Q: What is the target, and where does the binder sit?

A: It is a bacterial DUF7660 domain-containing protein, or possibly one domain of it. The site spans several helices, a proline-rich loop and the C-terminal tail.

Q: The binder is an 85-residue miniprotein, and these are the starting sequences.

Target: MPHDLHQLLKEVADEASFLRFVQALSEDFEEDRAEAARRPPAPHEPSPLGWENGTIGAFLERGASWGEDTQDQDRSPNPWHRCASILFAGKFYE

Binder: MEELRARLRELVDEVEEYSRRMPEMRFYLFQDPDAIEDEEQLRILIRGYREILAQYQAPGVDYEGFKAAKRRLIEEIRALKRAKA

Here is the predicted structure of the unmutated complex.
Amino acid sequence: MPHDLHQLLKEVADEASFLRFVQALSEDFEEDRAEAARRPPAPHEPSPLGWENGTIGAFLERGASWGEDTQDQDRSPNPWHRCASILFAGKFYE
Amino acid sequence: MEELRARLRELVDEVEEYSRRMPEMRFYLFQDPDAIEDEEQLRILIRGYREILAQYQAPGVDYEGFKAAKRRLIEEIRALKRAKA
Repeated sequence: MPHDLHQLLKEVADEASFLRFVQALSEDFEEDRAEAARRPPAPHEPSPLGWENGTIGAFLERGASWGEDTQDQDRSPNPWHRCASILFAGKFYE
Repeated sequence: MEELRARLRELVDEVEEYSRRMPEMRFYLFQDPDAIEDEEQLRILIRGYREILAQYQAPGVDYEGFKAAKRRLIEEIRALKRAKA
């Protein structure tokens, strides 16, 4: 059963909820890989669950880029939520 | 300025709802309209979010068009920040 990552992200406010989100994000990646293995997408087709950054390097670099691009948009950030948002964006940010 | 912020908040909420239901077409560019003081930035975001919303609402799925809309918005915001730095 796929996770509702948006809902889980909205709920991140402390270490426990952050860890729940990170675990869900990890399972989302594994499910995306598993589904792509069963039914490989065509060359121009997105991955089944929308992962666009499939290496550790790309995931981290794109998340950091998202963080920089949004740095002026959150006047009072909860750091757990902010970190979770950066990881979430690493999945698909261009 | 408050009208523009309210309009952007509606668009952000609507786009988020679509992104939540359509995992193949994820969009997340955190926006707090109350944190935005620049009218030009608000207008760029409103236009960009409308374009993205239109991609979600179109019949069928145009993945490359959706990705192009996202890229256009991000580049416009980056260009604005460079011009005002």

How are variants judged?

A: Each carries substitutions in the binder and is compared with the reference, the best design so far. All structures and binding changes are computed predictions, not measurements.

Q: Y63, in binder helix 3, rests against target P46. Is Y63→L likely to gain or lose affinity?

A: Likely to lose it. The variant cannot be placed reliably, so its contacts are unknown. Leucine may be a poor replacement for a ring lying against proline.

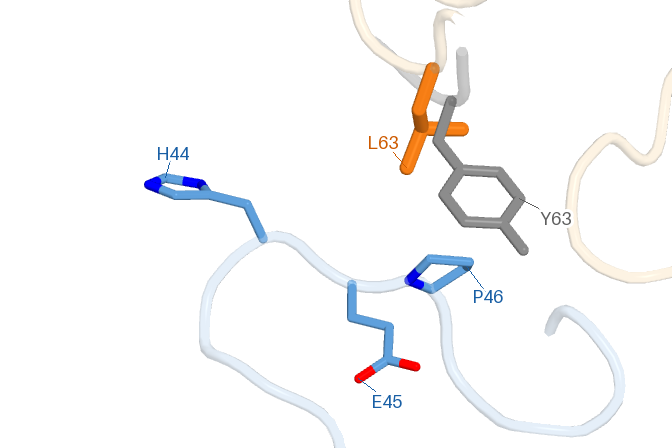
Y63→L near target H44, E45 and P46, with the old side chain gray, the new one orange and target residues blue. Here and below, any dashes link polar atoms that lie close in one sampled model; the text counts only contacts that most of the models share.

Q: Binder loop residue R26 touches target F92 and lies near target K91. Is R26→Q enhancing, neutral or detrimental?

A: Enhancing, by prediction, and this becomes the reference. Glutamine keeps the F92 contact, and binder Q31 gains a hydrogen bond to target Q73. Removing a positive charge beside K91 probably relieves repulsion.

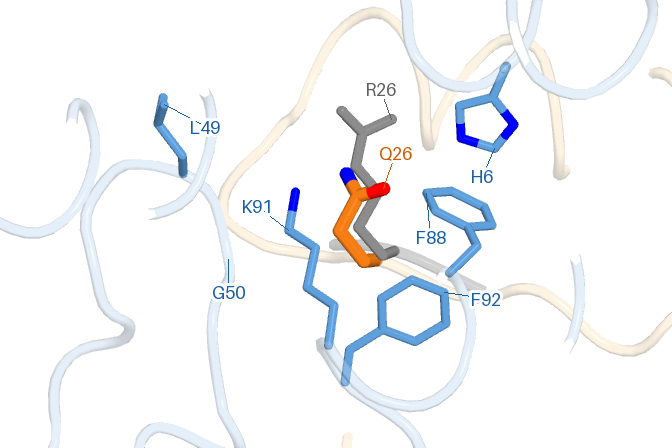
R26→Q with target H6, F88, K91 and F92.

Q: R71, in helix 3, meets target E94. What is your verdict on R71→P: help, hindrance or neither?

A: A predicted hindrance. Both this position and binder K67 lose contact with E94. Proline removes a complementary charge and probably distorts the helix.

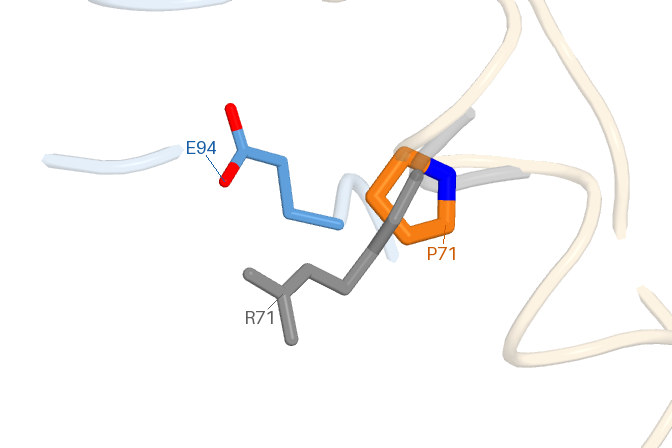
R71→P beside target E94.

Q: Binder P23 touches target L49 and shares a backbone hydrogen bond with G50, while binder K70 forms salt bridges with target E52 and E94. Do P23→A and K70→H together gain or lose affinity?

A: They are likely to lose a great deal. No dependable pose emerges. A looser loop or lost charge pairing could be responsible, but the two cannot be separated.

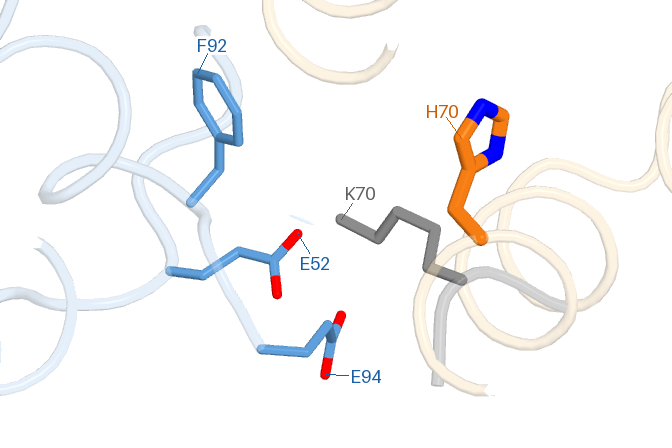
K70→H, overlaid on the earlier design's pose, with target E52, F92 and E94.

Q: Binder loop residue Y28 nestles among target L9, W66, S85, F88 and F92, hydrogen-bonding to S85. How would you classify Y28→F?

A: Detrimental in the prediction. The ring keeps its packing and the backbone still bonds to W66, but the hydroxyl's bond to S85 is gone. That may contribute, though neighboring contacts also shift: binder F30 leaves target W66 and D74, and binder Q31 switches from target Q73 to S85.

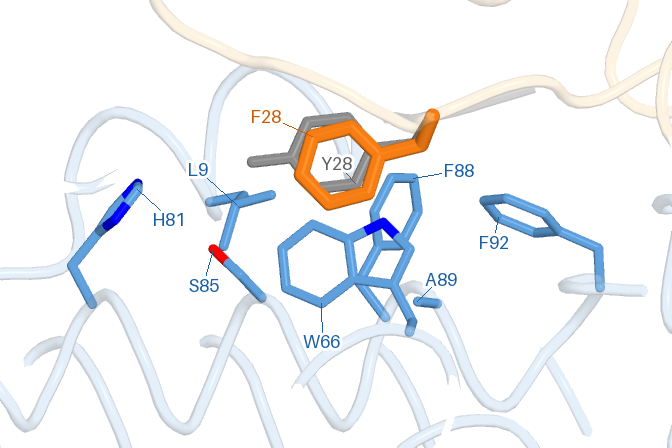
Y28→F among target L9, W66, S85, F88 and F92.

Q: Next door, F27 only grazes target H6 and F92. Does F27→I help or hinder?

A: It is expected to hinder. Isoleucine grazes the same pair, so the contacts offer no clear explanation.

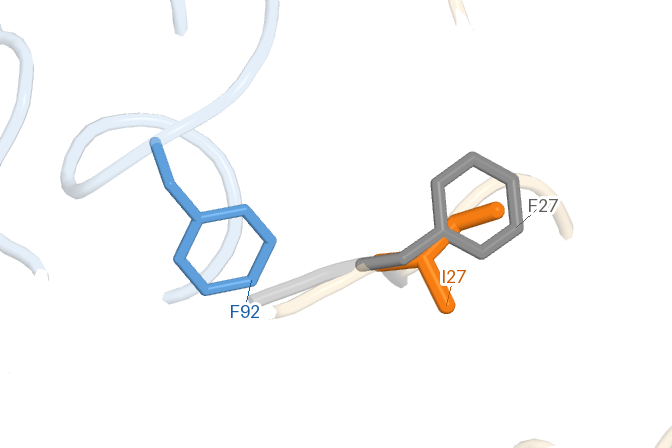
F27→I beside target F92.

Q: M25, in the same loop, has no lasting contact with the target. Is M25→Y likely to gain or lose affinity?

A: Likely to gain substantially, making this the reference. Tyrosine lies against target P46, binder E24 reaches target P48, and binder Y63 adds packing with target H44 and E52. Aromatic rings pair well with proline, which may settle the binder against this whole loop.

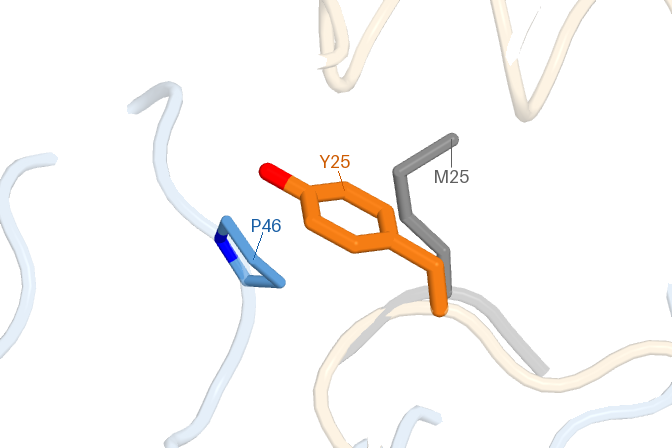
M25→Y beside target P46.

Q: Y28 occupies its largely aromatic pocket, and binder loop residue A35 touches target R75, with a backbone hydrogen bond. How do you classify Y28→P with A35→S?

A: Detrimental, as modelled. Proline touches only target F92 and Y93, while serine bonds to the backbone of target Q73. Vacating the pocket is a plausible cause, though this variant isolates neither substitution.

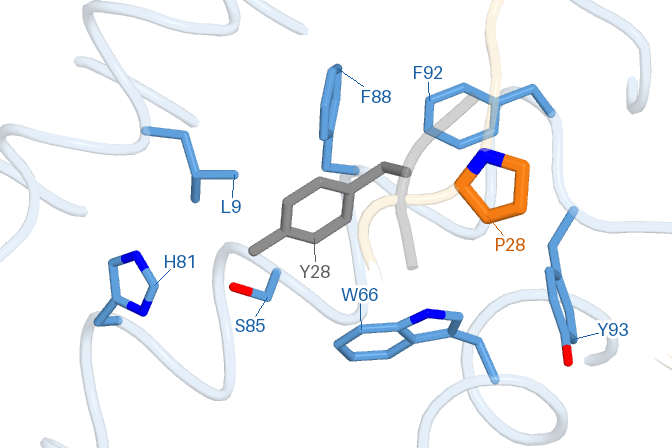
Y28→P with target W66, S85, F88, F92 and Y93.

Q: Binder loop residue F30 contacts target W66 and D74, and K81 in helix 3 bonds to the backbone of target E68. Your verdict on F30→V with K81→H?

A: A predicted help, and both enter the reference. Valine just brushes target Q73, and histidine rests on target D69. Binder L29 gains contacts with target Q73 and Y93, and binder Q31 with W66. A smaller residue at 30 may let its neighbors approach, but either substitution could account for the gain.

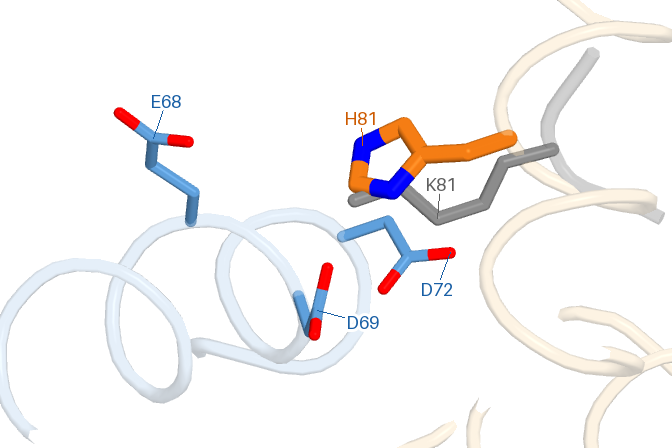
Binder K81→H near target E68, D69 and D72.

Q: Binder loop residue E24 lies across target P46 and P48. Would E24→W gain or lose affinity?

A: It is likely to lose. Tryptophan keeps only P46, suggesting that its bulk fits this stretch less well.

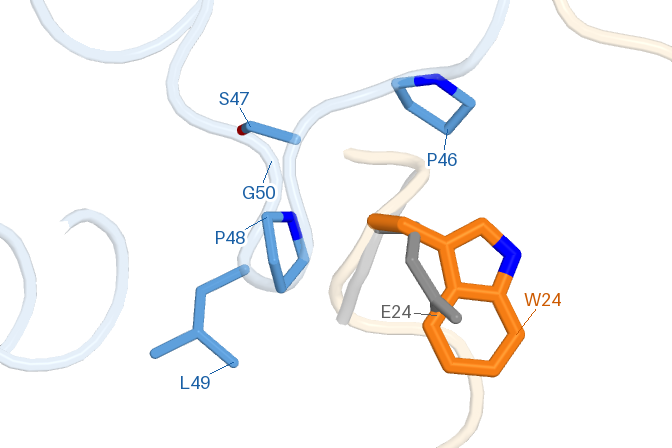
E24→W along target P46 through G50.

Q: And how would you classify E24→L, replacing that same glutamate on the two prolines?

A: Strongly detrimental, by prediction. Leucine also keeps only P46. Binder P23 loses its bond to target G50, binder Y25 leaves target P46, and binder Y63 leaves target H44. Glutamate seems to help seat the surrounding loop.

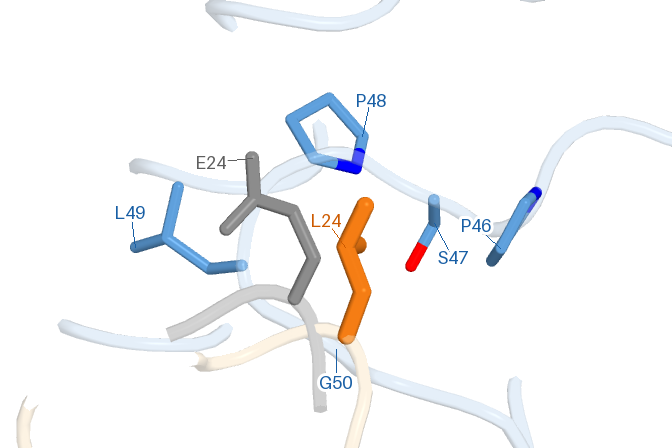
E24→L along target P46 through G50.

Q: Binder Y25 sits on target P46, while loop residue D32 skims target Q73. Is Y25→V with D32→S a help or a hindrance?

A: A computed hindrance. Serine gains a hydrogen bond to target D74, but valine makes no stable contact, and binder Y63 loses packing against target H44, E45 and E52. Losing the ring may outweigh the new bond, although the effects are entangled.

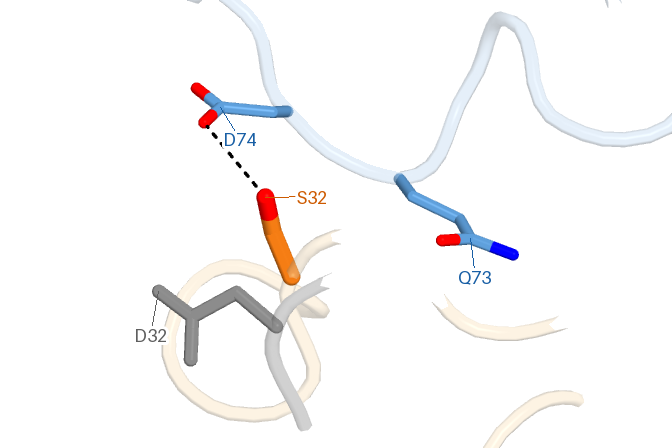
D32→S beside target Q73 and D74.

Q: K67, in helix 3, lies against target E94. Is affinity likely to rise or fall with K67→E?

A: Likely to fall sharply. The new carboxylate sits near target E52 and E94, so repulsion from this acidic patch is the probable cause.

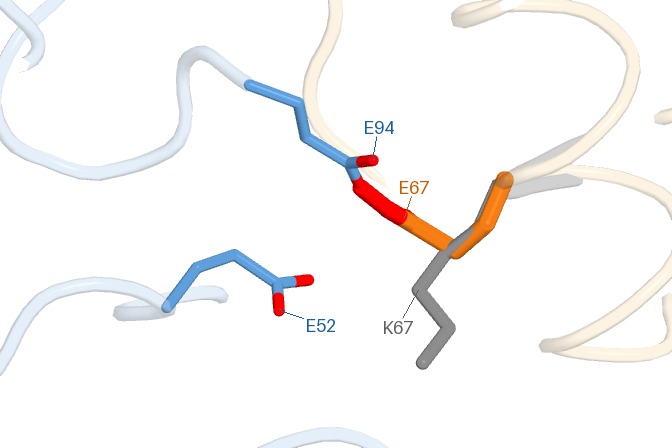
K67→E near target E52 and E94.

Q: E16, in helix 1, touches target H6 and forms a salt bridge with target K10. Is E16→L enhancing, neutral or detrimental?

A: Predicted to be detrimental. Leucine retains H6 but cannot pair with K10, which probably explains some of the cost. Binder Y28 also loses contact with target S85.

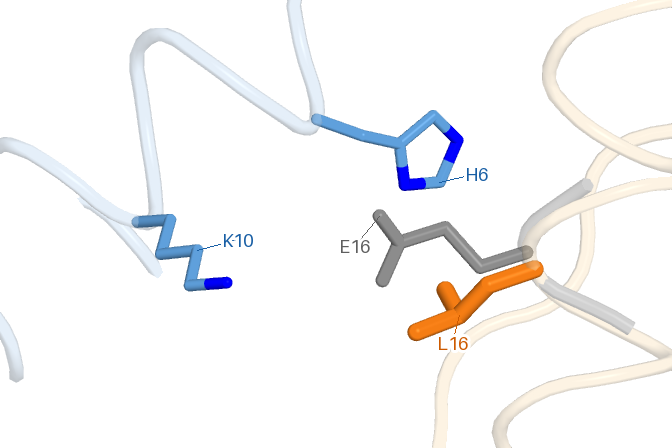
E16→L beside target H6 and K10.

Q: Binder V30 makes only glancing contact with target Q73. Your verdict on V30→H?

A: A hindrance, as modelled. Histidine hydrogen-bonds to Q73, and some contacts appear elsewhere, but binder L29 and Q31 lose those they gained when valine arrived. This fits the idea that a ring here displaces its neighbors.

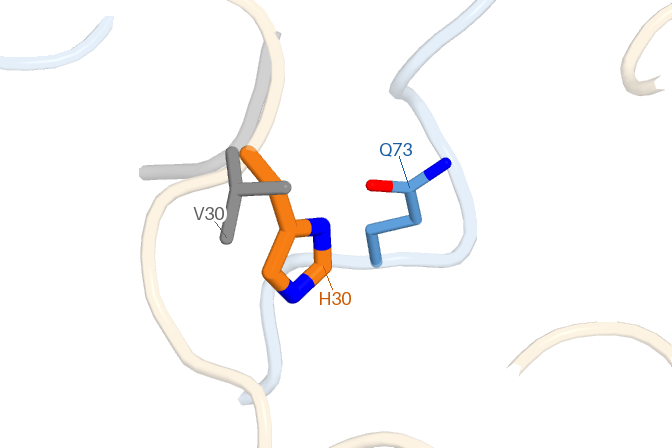
V30→H beside target Q73.

Q: Binder E24 spans target P46 and P48, while binder L29 touches target Y93 and bonds through its backbone to Q73. Do E24→D and L29→A together gain or lose affinity?

A: They are likely to lose heavily. Aspartate reaches only P46, and alanine merely skims target W66, T70 and Q73. Both side chains may be too short, though their shares of the loss are unknown.

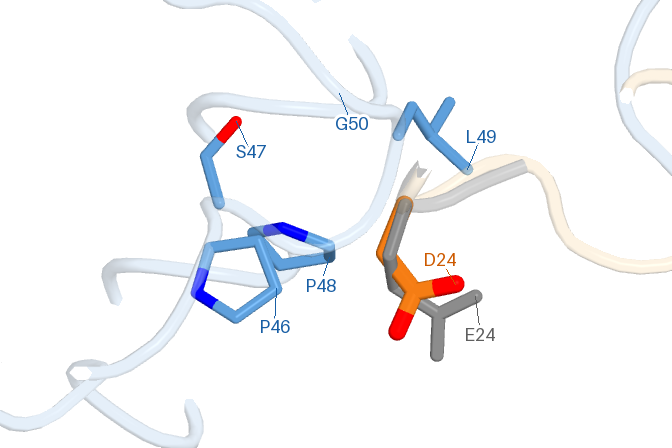
E24→D along target P46 through G50.

Q: How would you classify Y25→R, replacing the ring that rests on target P46?

A: Detrimental in the prediction. Arginine finds no steady partner, binder E24 loses target P48, and binder Y63 loses target H44 and E45. As with methionine and valine, the missing ring appears to leave nearby packing unsupported.

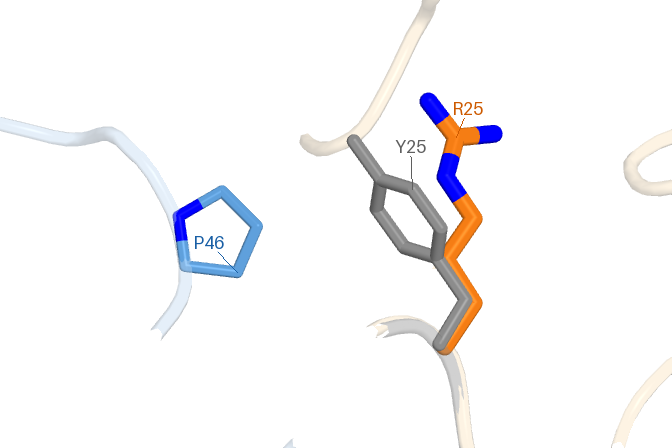
Y25→R beside target P46.

Q: Binder Y28 still fills its pocket, bonding to target W66 and S85. Does Y28→P alone help or hinder?

A: It is expected to hinder greatly. Proline contacts only target F92 and Y93, and both hydrogen bonds vanish. It has neither a large ring nor a backbone NH, which probably makes it unsuitable for this pocket.

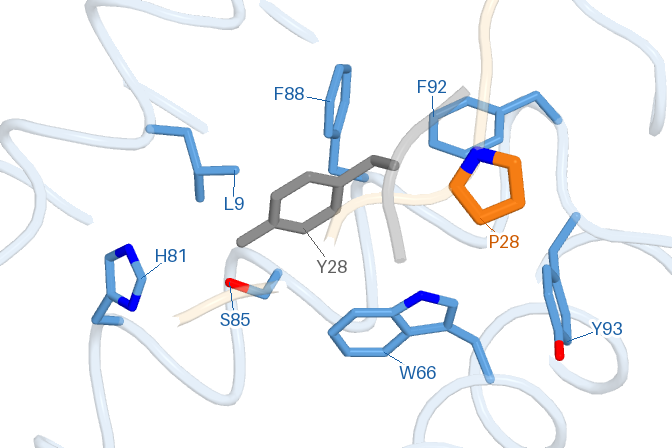
Y28→P with target L9, W66, S85, F88, F92 and Y93.

Q: Starting from those same tyrosine contacts, is Y28→F likely to gain or lose affinity in the present reference?

A: Likely neither; predicted affinity holds about level. Phenylalanine preserves the packing and the backbone bond to target W66, giving up the bond to S85. The same substitution is unfavorable in the earlier reference, so the hydroxyl's value seems to depend on its surroundings. The contacts do not settle why.

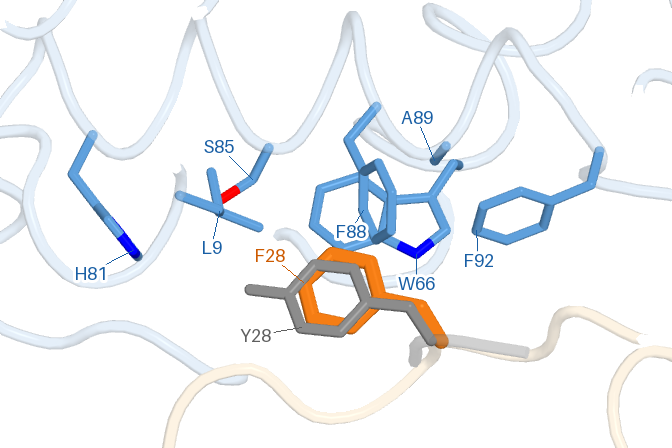
Y28→F among target L9, W66, S85, F88 and F92.

Q: Which design comes out best overall?

A: The one combining M25→Y, R26→Q, F30→V and K81→H. It is predicted to bind far better than the start, with a confidently modelled interface.

Its sequence: MEELRARLRELVDEVEEYSRRMPEYQFYLVQDPDAIEDEEQLRILIRGYREILAQYQAPGVDYEGFKAAKRRLIEEIRALHRAKA

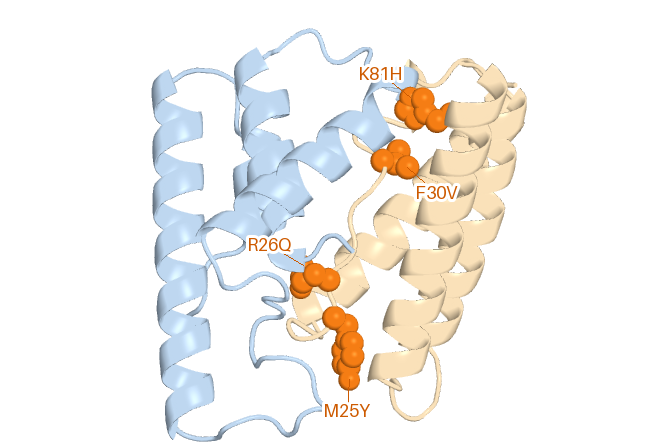
The final complex, with the target pale blue, the binder pale orange and side chains that differ from the start as orange spheres.

Q: What does this target want from a binder?

A: The predictions favor an aromatic ring at binder position 28, filling the pocket lined by target L9, W66, F88 and F92, with tyrosine the safer choice. Against the target's proline-rich loop, they favor tyrosines at 25 and 63 and glutamate at 24.

They also favor matched charges: binder K67, K70 and R71 facing target E94, binder E16 facing target K10, and neutral glutamine at 26 near target K91. Phenylalanine is preferred to isoleucine at 27, and a small side chain appears to suit 30. Support for binder P23, L29, K70 and H81 comes only from contacts and paired substitutions.

The predictions argue against proline at 28 or 71, negative charge at 67, tryptophan or leucine at 24, and gaining a hydrogen bond at the expense of the packing around it.